# Tuning an antibody Fv against a Bacillota holin

The target is a holin from Bacillota, possibly just one domain of it. All structures and binding effects here are computed, not measured.

Target sequence: MDKEYWKRWIRAAGIRAIKTMAQTAVAAIGTTAVISGVDWALVGSTAALAGIMSLLTSIAGLPELKV

Starting Fv: VH: QVQLQQSGSELVRPGASVKLSCKASGYTSNTIEIHWVKQRPGQGLEWIGTINVVTLKAYYDEKFKNKATLTVDTSSSTAFMQLSSLTSEDSAVYFCTRKDYDYDTGKSSDYWGQGTLVTVSA VL: QAVVTQESALTTSPGETVTLTCRSSTGAVTTDHYVNWVQEKPDHFFTGLIGDTSYRLPGVPARFSGSLIGHKAALTITGAQTEDESVYFCALGYNHLYVFGGGTKLTVL

In silico complex, binder last:
């Protein structure tokens, strides 16, 4: 695999993880939260885990037989 | 086309428990919360509680904290509400609603199930 | 605990503009209350109309609008139709909790 494939892969995986974290944070905040009532520790930990899982899923999806 | 399918009507005895289900029949990854609502015959709506489908944290109206328990099975996209220690006061139609977030507009949409009739009778 | 109050009944005529209100016992209704408006049709058929105070949900006719007026939430039907005869509920959300109003029966004659 060449350098351009890995650059594109890293960029795609990183953007996917950031998008996943952002969407998870929005969902964890909820639909009726006020800023003072948000459990930021829960929101942050939930989003961080989602980002980690996104990266791990991307790594697990790497091709094994392509050269 | 989003549909919520609620479980069928229940006839139960006082003191028993019942577990109601609410399944999304259409796919959506945008769902944030499932809310549960009670309507007694000839009366208005009572909000029971909500469960966040991402954090799995539930919030309840004070009146229902010792009556209802909300859970979600994420693998089946099904929300559950268990009502315990049933009395005649619990005879009602119970609705689930889902709040979906539209990431393009930043706004939430509200979808209602068809309701489940629970009748508590000796 | 908060009590949410709505008019019990309102009557209008086809083509007229009618405004339903929703007030809280705890104070002014603001955007922090994430006001929802819901329509109940016969046989327990509920349809969401307005979310987040003023957001008309997809598929809801343009004659329905939500706003905040004079410390209350308002649902305005501009050019009422006979099929708009229903019961309308408001719900106020705050910090993960919701409270429903008693509902307004709208009659269109």
């Amino acid at each position: 695999m060449d350098k351009e494939y890995w650059k594109r892969w890293i960029r795609a995986a990183g953007i996917r993880a950031i998008k996943t974290m952002a969407q998870t944070a929005v969902a964890a905040i909820g639909t009726t939260a006020v800023i003072s009532g948000v459990d930021w520790a829960l929101v942050g930990s939930t989003a961080a885990l989602a980002g980690i899982m996104s990266l791990l899923t991307s790594i697990a999806g790497l091709p094994e037989l392509k050269v | 086309q989003v549909q919520l399918q609620q479980s069928g009507s229940e006839l139960v005895r006082p003191g028993a428990s019942v577990k109601l289900s609410c399944k999304a029949s259409g796919y959506t990854s945008n769902t944030i919360e499932i809310h549960w609502v009670k309507q007694r015959p000839g009366q208005g709506l009572e909000w029971i509680g909500t469960i966040n489908v991402v954090t799995l944290k539930a919030y309840y109206d004070e009146k229902f904290k010792n009556k209802a328990t909300l859970t979600v099975d994420t693998s089946s996209s099904t929300a559950f509400m268990q009502l315990s220690s049933l009395t005649s006061e619990d005879s009602a139609v119970y609705f689930c609603t889902r709040k979906d977030y539209d990431y393009d507009t930043g706004k939430s949409s509200d979808y209602w199930g068809q309701g489940t009739l629970v009748t508590v009778s000796a | 605990q908060a009590v949410v109050t709505q008019e019990s009944a309102l009557t209008t005529s086809p083509g007229e503009t009618v405004t339903l209100t929703c007030r809280s016992s705890t104070g002014a209704v603001t955007t922090d209350h994430y006001v929802n408006w819901v329509q109940e049709k016969p046989d327990h058929f509920f349809t969401g109309l307005i979310g987040d105070t003023s957001y008309r949900l997809p598929g809801v006719p343009a004659r329905f609008s939500g706003s905040l007026i004079g410390h209350k939430a308002a649902l305005t039907i501009t050019g009422a139709q006979t099929e708009d005869e229903s019961v309308y509920f408001c719900a106020l959300g705050y910090n993960h909790l919701y409270v429903f109003g008693g509902g307004t029966k709208l009659t269109v004659l």

Numbering is sequential along each chain, and antibody residues are marked heavy or light.

The heavy chain starts out against a target helix. Heavy Tyr101 and Tyr103 lie on its Val26, heavy Ile32, Asn52 and Val54 meet Ala27, and heavy Thr55 rests on Ala28 and Leu42. In the target loop that follows, Thr31 hydrogen-bonds to heavy Glu33, while Thr32 to Val34 face CDR-L1 and CDR-L3. Each design is compared with the parent sequence, meaning the best so far.

## Design 1

With heavy Tyr101Thr and Tyr103Lys, predicted binding is weaker. Both CDR-H3 rings cover target Val26 in the parent sequence, and heavy Tyr103 also hydrogen-bonds to the target's Gln23 backbone. The variant has no reliable pose, so lost nonpolar cover is only a plausible explanation.

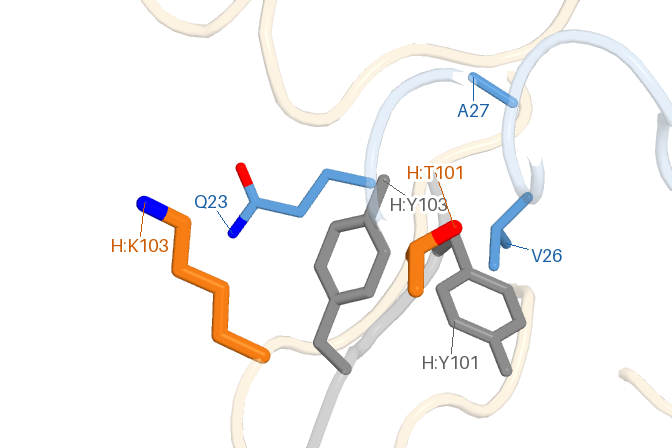
Heavy Tyr103Lys and Tyr101Thr beside target Gln23, Val26 and Ala27, with old side chains gray, new ones orange and target residues blue. Here and below, any dashes link polar atoms that lie close in one sampled model; only those that persist from model to model count as bonds in the text.

## Design 2

Heavy Asn52Asp with Ser108Gly is strongly disfavored by the calculation, which cannot place the complex confidently. Heavy Asn52 bonds to the target's Ala27 backbone, whereas heavy Ser108 only grazes target Thr31. Aspartate lacks the amide's hydrogen-bond donor, which may matter beside a backbone carbonyl.

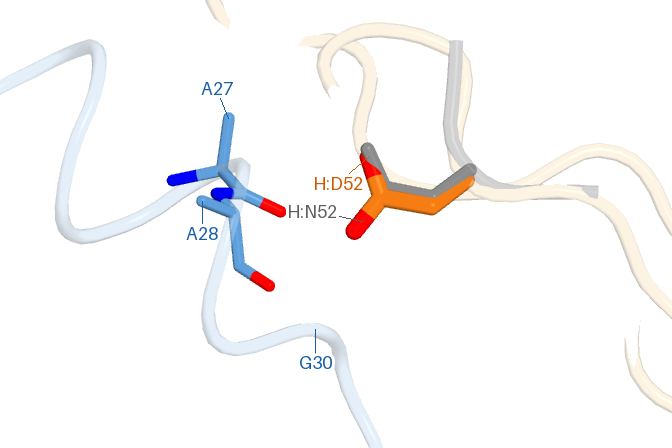
Heavy Asn52Asp laid onto the parent pose, with target Ala27, Ala28 and Gly30.

## Design 3

Combining heavy Ile32Asn, heavy Tyr103Arg and light Gly93Ala makes binding much less likely, by the model. No dependable pose emerges. Polar groups replace heavy-chain side chains that pack on target Ala27, Thr31, Gln23 and Val26, probably a poor trade. Light Gly93 only brushes target Thr32.

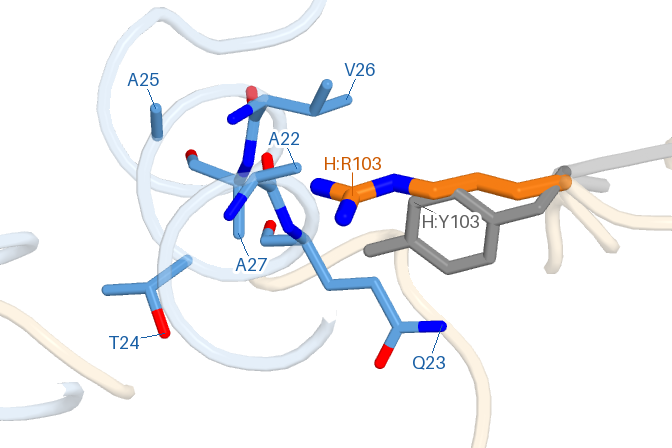
Heavy Tyr103Arg laid onto the parent pose, with target Ala22 through Ala27.

## Design 4

Heavy Tyr103Phe plus light Gly93Tyr is computed to be unfavorable, and the pose is uncertain. Phenylalanine keeps the ring that suits target Val26 but drops the hydroxyl, a possible partner for the target's Gln23 backbone. Alternatively, the new light-chain tyrosine may crowd target Thr32.

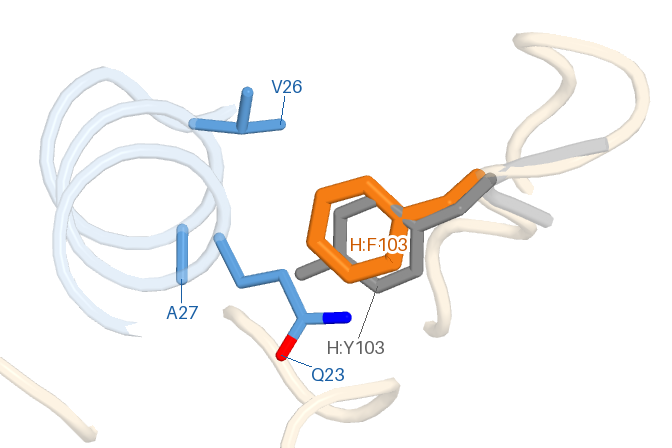
Heavy Tyr103Phe near target Gln23, Val26 and Ala27.

## Design 5

Heavy Ile32Phe, heavy Val54Ile and light Tyr34Glu are together predicted to be harmful. Two side chains on target Ala27 grow, and an acid replaces the ring contacting target Thr32 and Ala33. Crowding or an unpaired charge could be responsible, but there is no trustworthy pose to check.

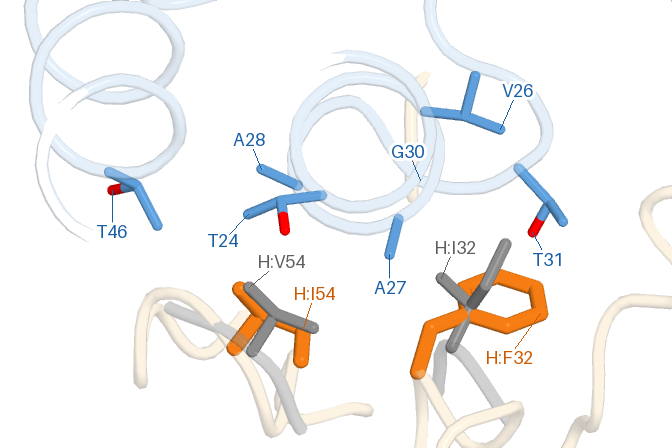
Heavy Ile32Phe and Val54Ile around target Ala27, Ala28 and Thr31.

## Design 6

Light Tyr34Thr with light Tyr98Thr is favored by the calculation and becomes the parent sequence. Light Thr34 still packs on target Thr32, but its hydrogen bond goes to the target backbone at Thr31 instead of Ala33. Light Thr98 only skims target Thr32, while light His96 gains a backbone-to-backbone bond with it. Removing two bulky rings may let this loop settle closer.

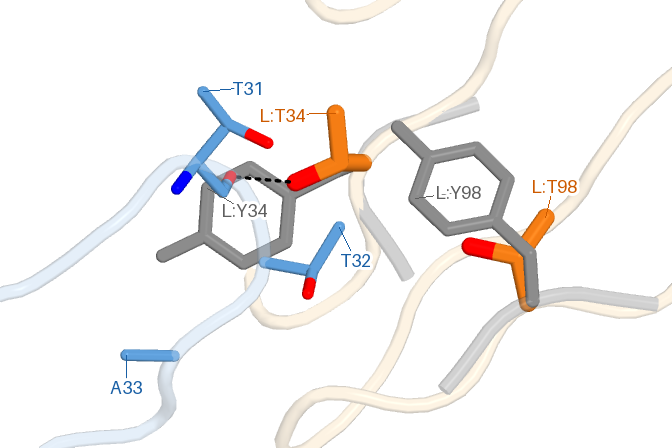
Light Tyr34Thr and Tyr98Thr beside target Thr31, Thr32 and Ala33.

## Design 7

Predicted binding is much weaker with heavy Tyr103Gly and light Tyr94Leu, and the placement is unreliable. Glycine offers no side chain to target Gln23 or Val26, and leucine replaces the ring on target Val34. Both ends of the interface may suffer.

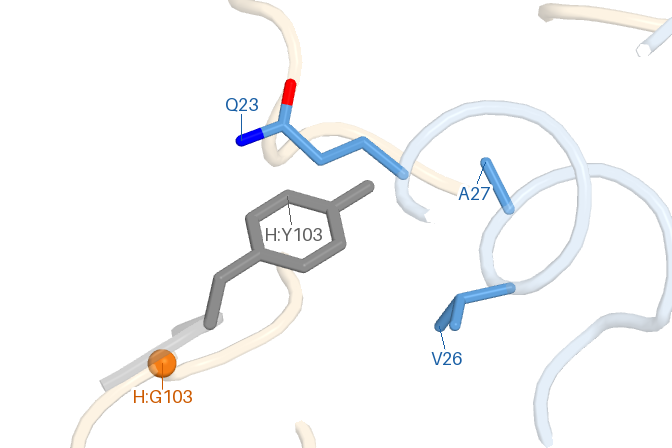
Heavy Tyr103Gly with target Gln23, Val26 and Ala27.

## Design 8

The combination of heavy Asn52Thr, heavy Ser108Leu and light Gly93Leu is computed to be very unfavorable. Threonine may be too short to reproduce the bond to target Ala27, and the leucines add bulk near target Thr31 and Thr32. Without a convincing pose, these remain guesses.

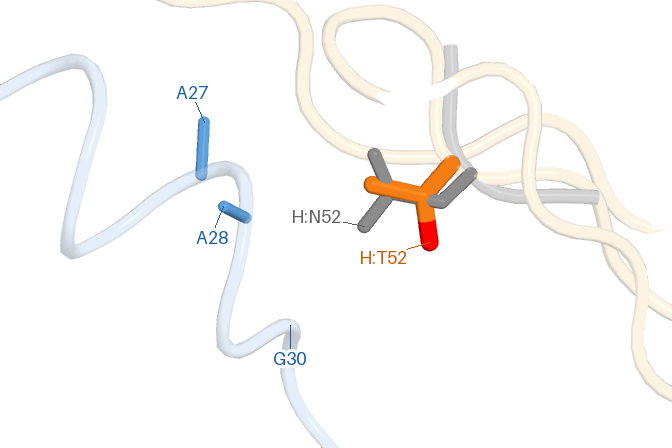
Heavy Asn52Thr near target Ala27, Ala28 and Gly30.

## Design 9

For heavy Val54Ala with light His96Tyr, predicted binding is stronger, and both changes carry forward. Light Tyr96 keeps histidine's contacts with target Thr32 and Ala33, but bonds to the target backbone at Ile29 instead of Gly37, presumably through its longer reach. Heavy Ala54 now touches target Ala28 as well as Ala27, and heavy Asn52 gains a bond to that Ala28 backbone. Either change could supply the benefit.

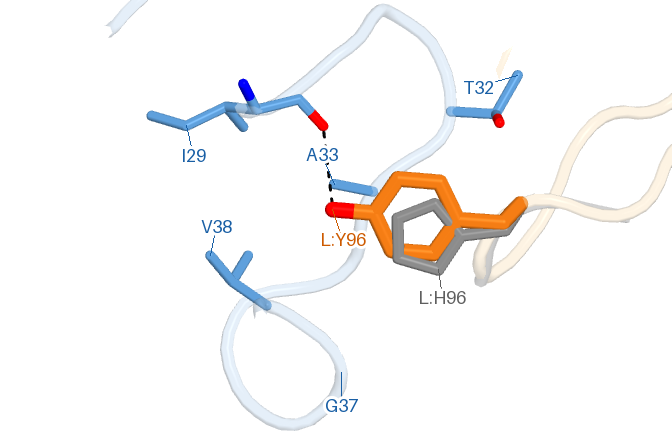
Light His96Tyr among target Ile29, Thr32, Ala33, Gly37 and Val38.

## Design 10

Heavy Tyr101Arg and light Tyr94Gly are predicted to be very harmful. The arginine keeps contact with target Val26 and adds a bond to the target's Gly30 backbone, but the glycine lets go of target Val34. Heavy Tyr103 loses its hydrogen bond, and light Thr34 loses both its bond and its packing. New contacts with target Asp39 and Thr46 apparently cannot compensate.

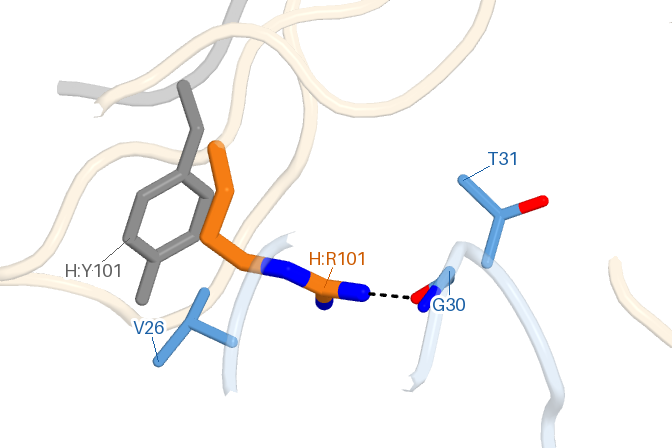
Heavy Tyr101Arg beside target Val26, Gly30 and Thr31.

## Design 11

With heavy Ile34Phe, Lys99Val and Tyr101Val, the Fv is more likely to bind, by the model, so this is the new parent sequence. Heavy position 34 has no steady target contact before or after, heavy 99 still just brushes target Thr31, and heavy 101 eases off target Val26. Heavy Asn52 gains packing on target Ala28, but heavy Ile32 leaves target Thr31 and light Tyr96 loses one bond to target Thr32. The contacts do not explain the gain.

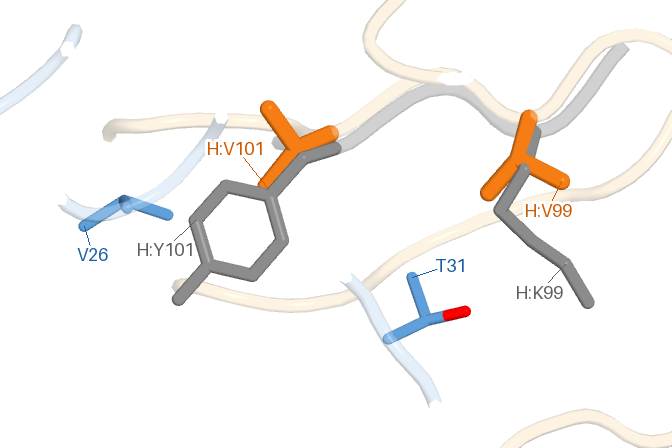
Heavy Tyr101Val and Lys99Val near target Val26 and Thr31.

## Design 12

Pairing heavy Glu33Asn with light Tyr96Ala is heavily disfavored by the calculation, and the docking is uncertain. Heavy Glu33 bonds to both the backbone and side chain of target Thr31, which the shorter, neutral asparagine may not manage. Alanine also has no hydroxyl to offer target Ile29.

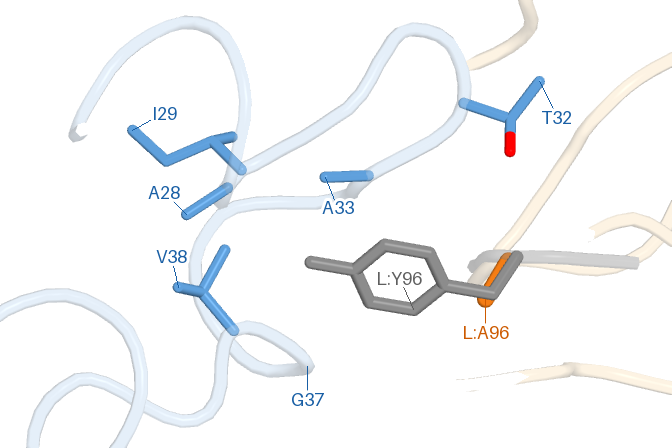
Light Tyr96Ala laid onto the parent pose, with target Ile29, Thr32 and Ala33.

## Design 13

Light Tyr94Met with light Tyr96Ser gives far weaker predicted binding. Methionine fails to hold target Val34, and serine merely grazes target Thr32, giving up the Ile29 bond and Ala33 packing. Light Asn95 loses its contacts too. Despite some new packing elsewhere, CDR-L3 seems to come loose without its two rings.

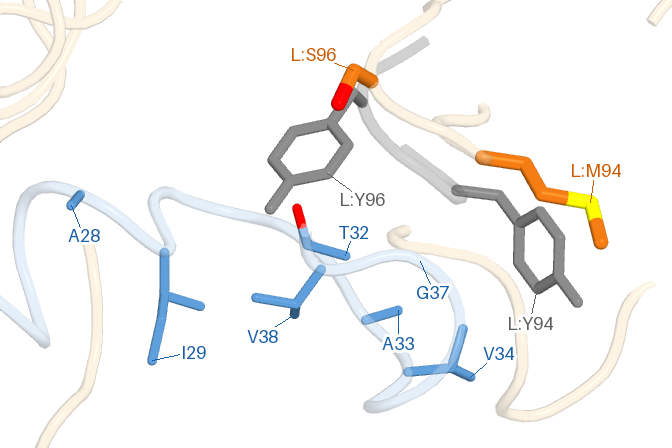
Light Tyr96Ser and Tyr94Met near target Ile29, Thr32, Ala33 and Val34.

## Design 14

Heavy Ala54Val, light Thr34His and light Tyr96His are computed to be highly unfavorable together. Two of these restore starting residues. Light His96 bonds to target Gly37 in place of Ile29, and light His34 to target Ala33 in place of Thr31. Heavy Val54 keeps its packing, but heavy Asn52 loses target Ala28 and light Tyr94 loses target Val34. Which backbone groups are held may matter more than simply having bonds.

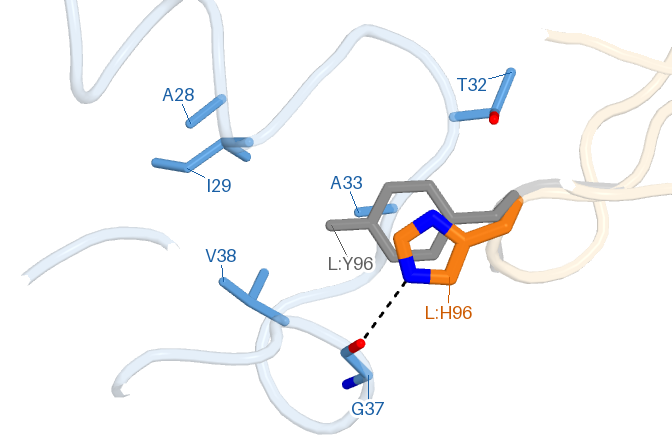
Light Tyr96His among target Ile29, Thr32, Ala33 and Gly37.

## Design 15

With light Thr34Arg, Tyr94Leu and Asn95Ser, binding is far less likely, by the model. Arginine keeps the bond to target Thr31, but leucine loses target Val34 and serine retains only glancing contacts. Even the unchanged light Tyr96 gives up target Ile29, Thr32 and Ala33, suggesting that CDR-L3 grips as a unit.

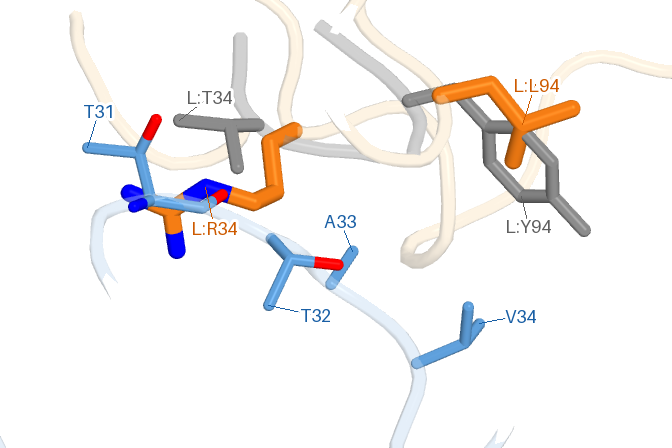
Light Thr34Arg and Tyr94Leu along target Thr31 to Val34.

## Design 16

The calculation strongly disfavors heavy Asn52Leu with light Tyr94Lys and finds no credible pose. Leucine's side chain cannot make asparagine's bonds to the target backbone at Ala27 and Ala28. Lysine would put a charge by the nonpolar target Val34, another likely cost.

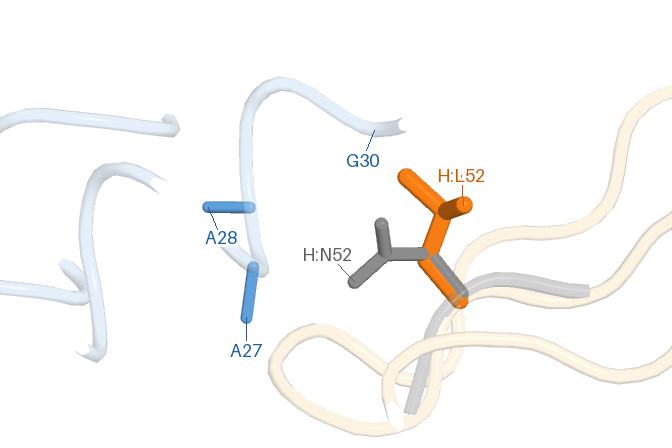
Heavy Asn52Leu laid onto the parent pose, with target Ala27, Ala28 and Gly30.

## Design 17

Heavy Tyr103Val plus light Tyr96Trp is predicted to do considerable harm, and the arrangement is unresolved. Valine offers target Gln23 and Val26 a shorter side chain with no polar tip. Tryptophan stays aromatic, but its different shape may not preserve the bond to target Ile29.

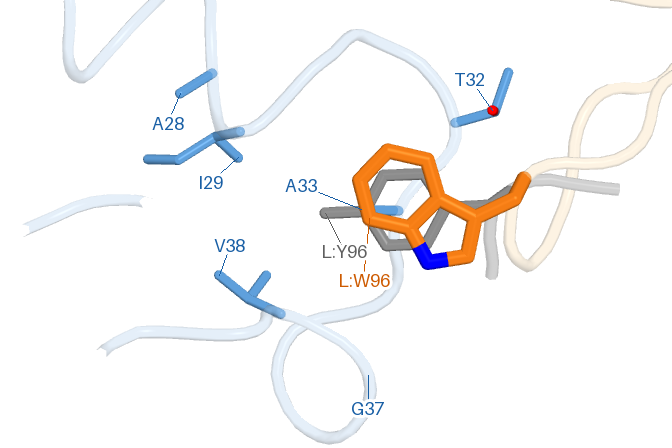
Light Tyr96Trp near target Ile29, Thr32 and Ala33.

## What this target wants

The best overall is design 11, with a confidently modelled interface and much stronger predicted binding than the start. It carries heavy Ile34Phe, Val54Ala, Lys99Val and Tyr101Val, plus light Tyr34Thr, His96Tyr and Tyr98Thr.

Final Fv: VH: QVQLQQSGSELVRPGASVKLSCKASGYTSNTIEFHWVKQRPGQGLEWIGTINVATLKAYYDEKFKNKATLTVDTSSSTAFMQLSSLTSEDSAVYFCTRVDVDYDTGKSSDYWGQGTLVTVSA VL: QAVVTQESALTTSPGETVTLTCRSSTGAVTTDHTVNWVQEKPDHFFTGLIGDTSYRLPGVPARFSGSLIGHKAALTITGAQTEDESVYFCALGYNYLTVFGGGTKLTVL

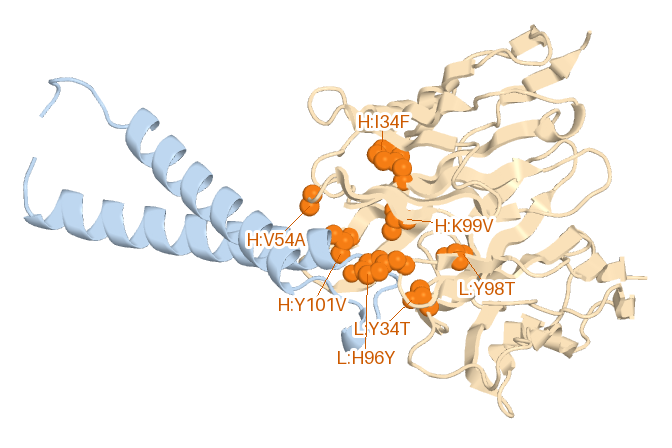
The whole final complex, with the target pale blue, the Fv pale orange and the changed side chains as orange spheres.

No change was tested alone, so individual preferences are inferences. Overall, the predictions favor hydrogen bonds to the target's backbone, supported by close packing on its small side chains.

Along the helix, that means tyrosine at heavy 103 for target Gln23 and Val26, and an amide at heavy 52 for target Ala27 and Ala28. Compact residues at heavy 32, 54 and 55 provide the surrounding packing.

At the target loop, the predictions favor glutamate at heavy 33 and a small threonine at light 34, both bonding to target Thr31, with another threonine at light 98. CDR-L3 does best with light Tyr94 on target Val34, light Asn95 bonding to target Thr32 through the backbone, and light Tyr96 reaching target Ile29.

The predictions argue against replacing heavy Asn52, heavy Tyr103, light Tyr94 or light Tyr96, enlarging light Gly93, or adding charged side chains against this mostly uncharged site.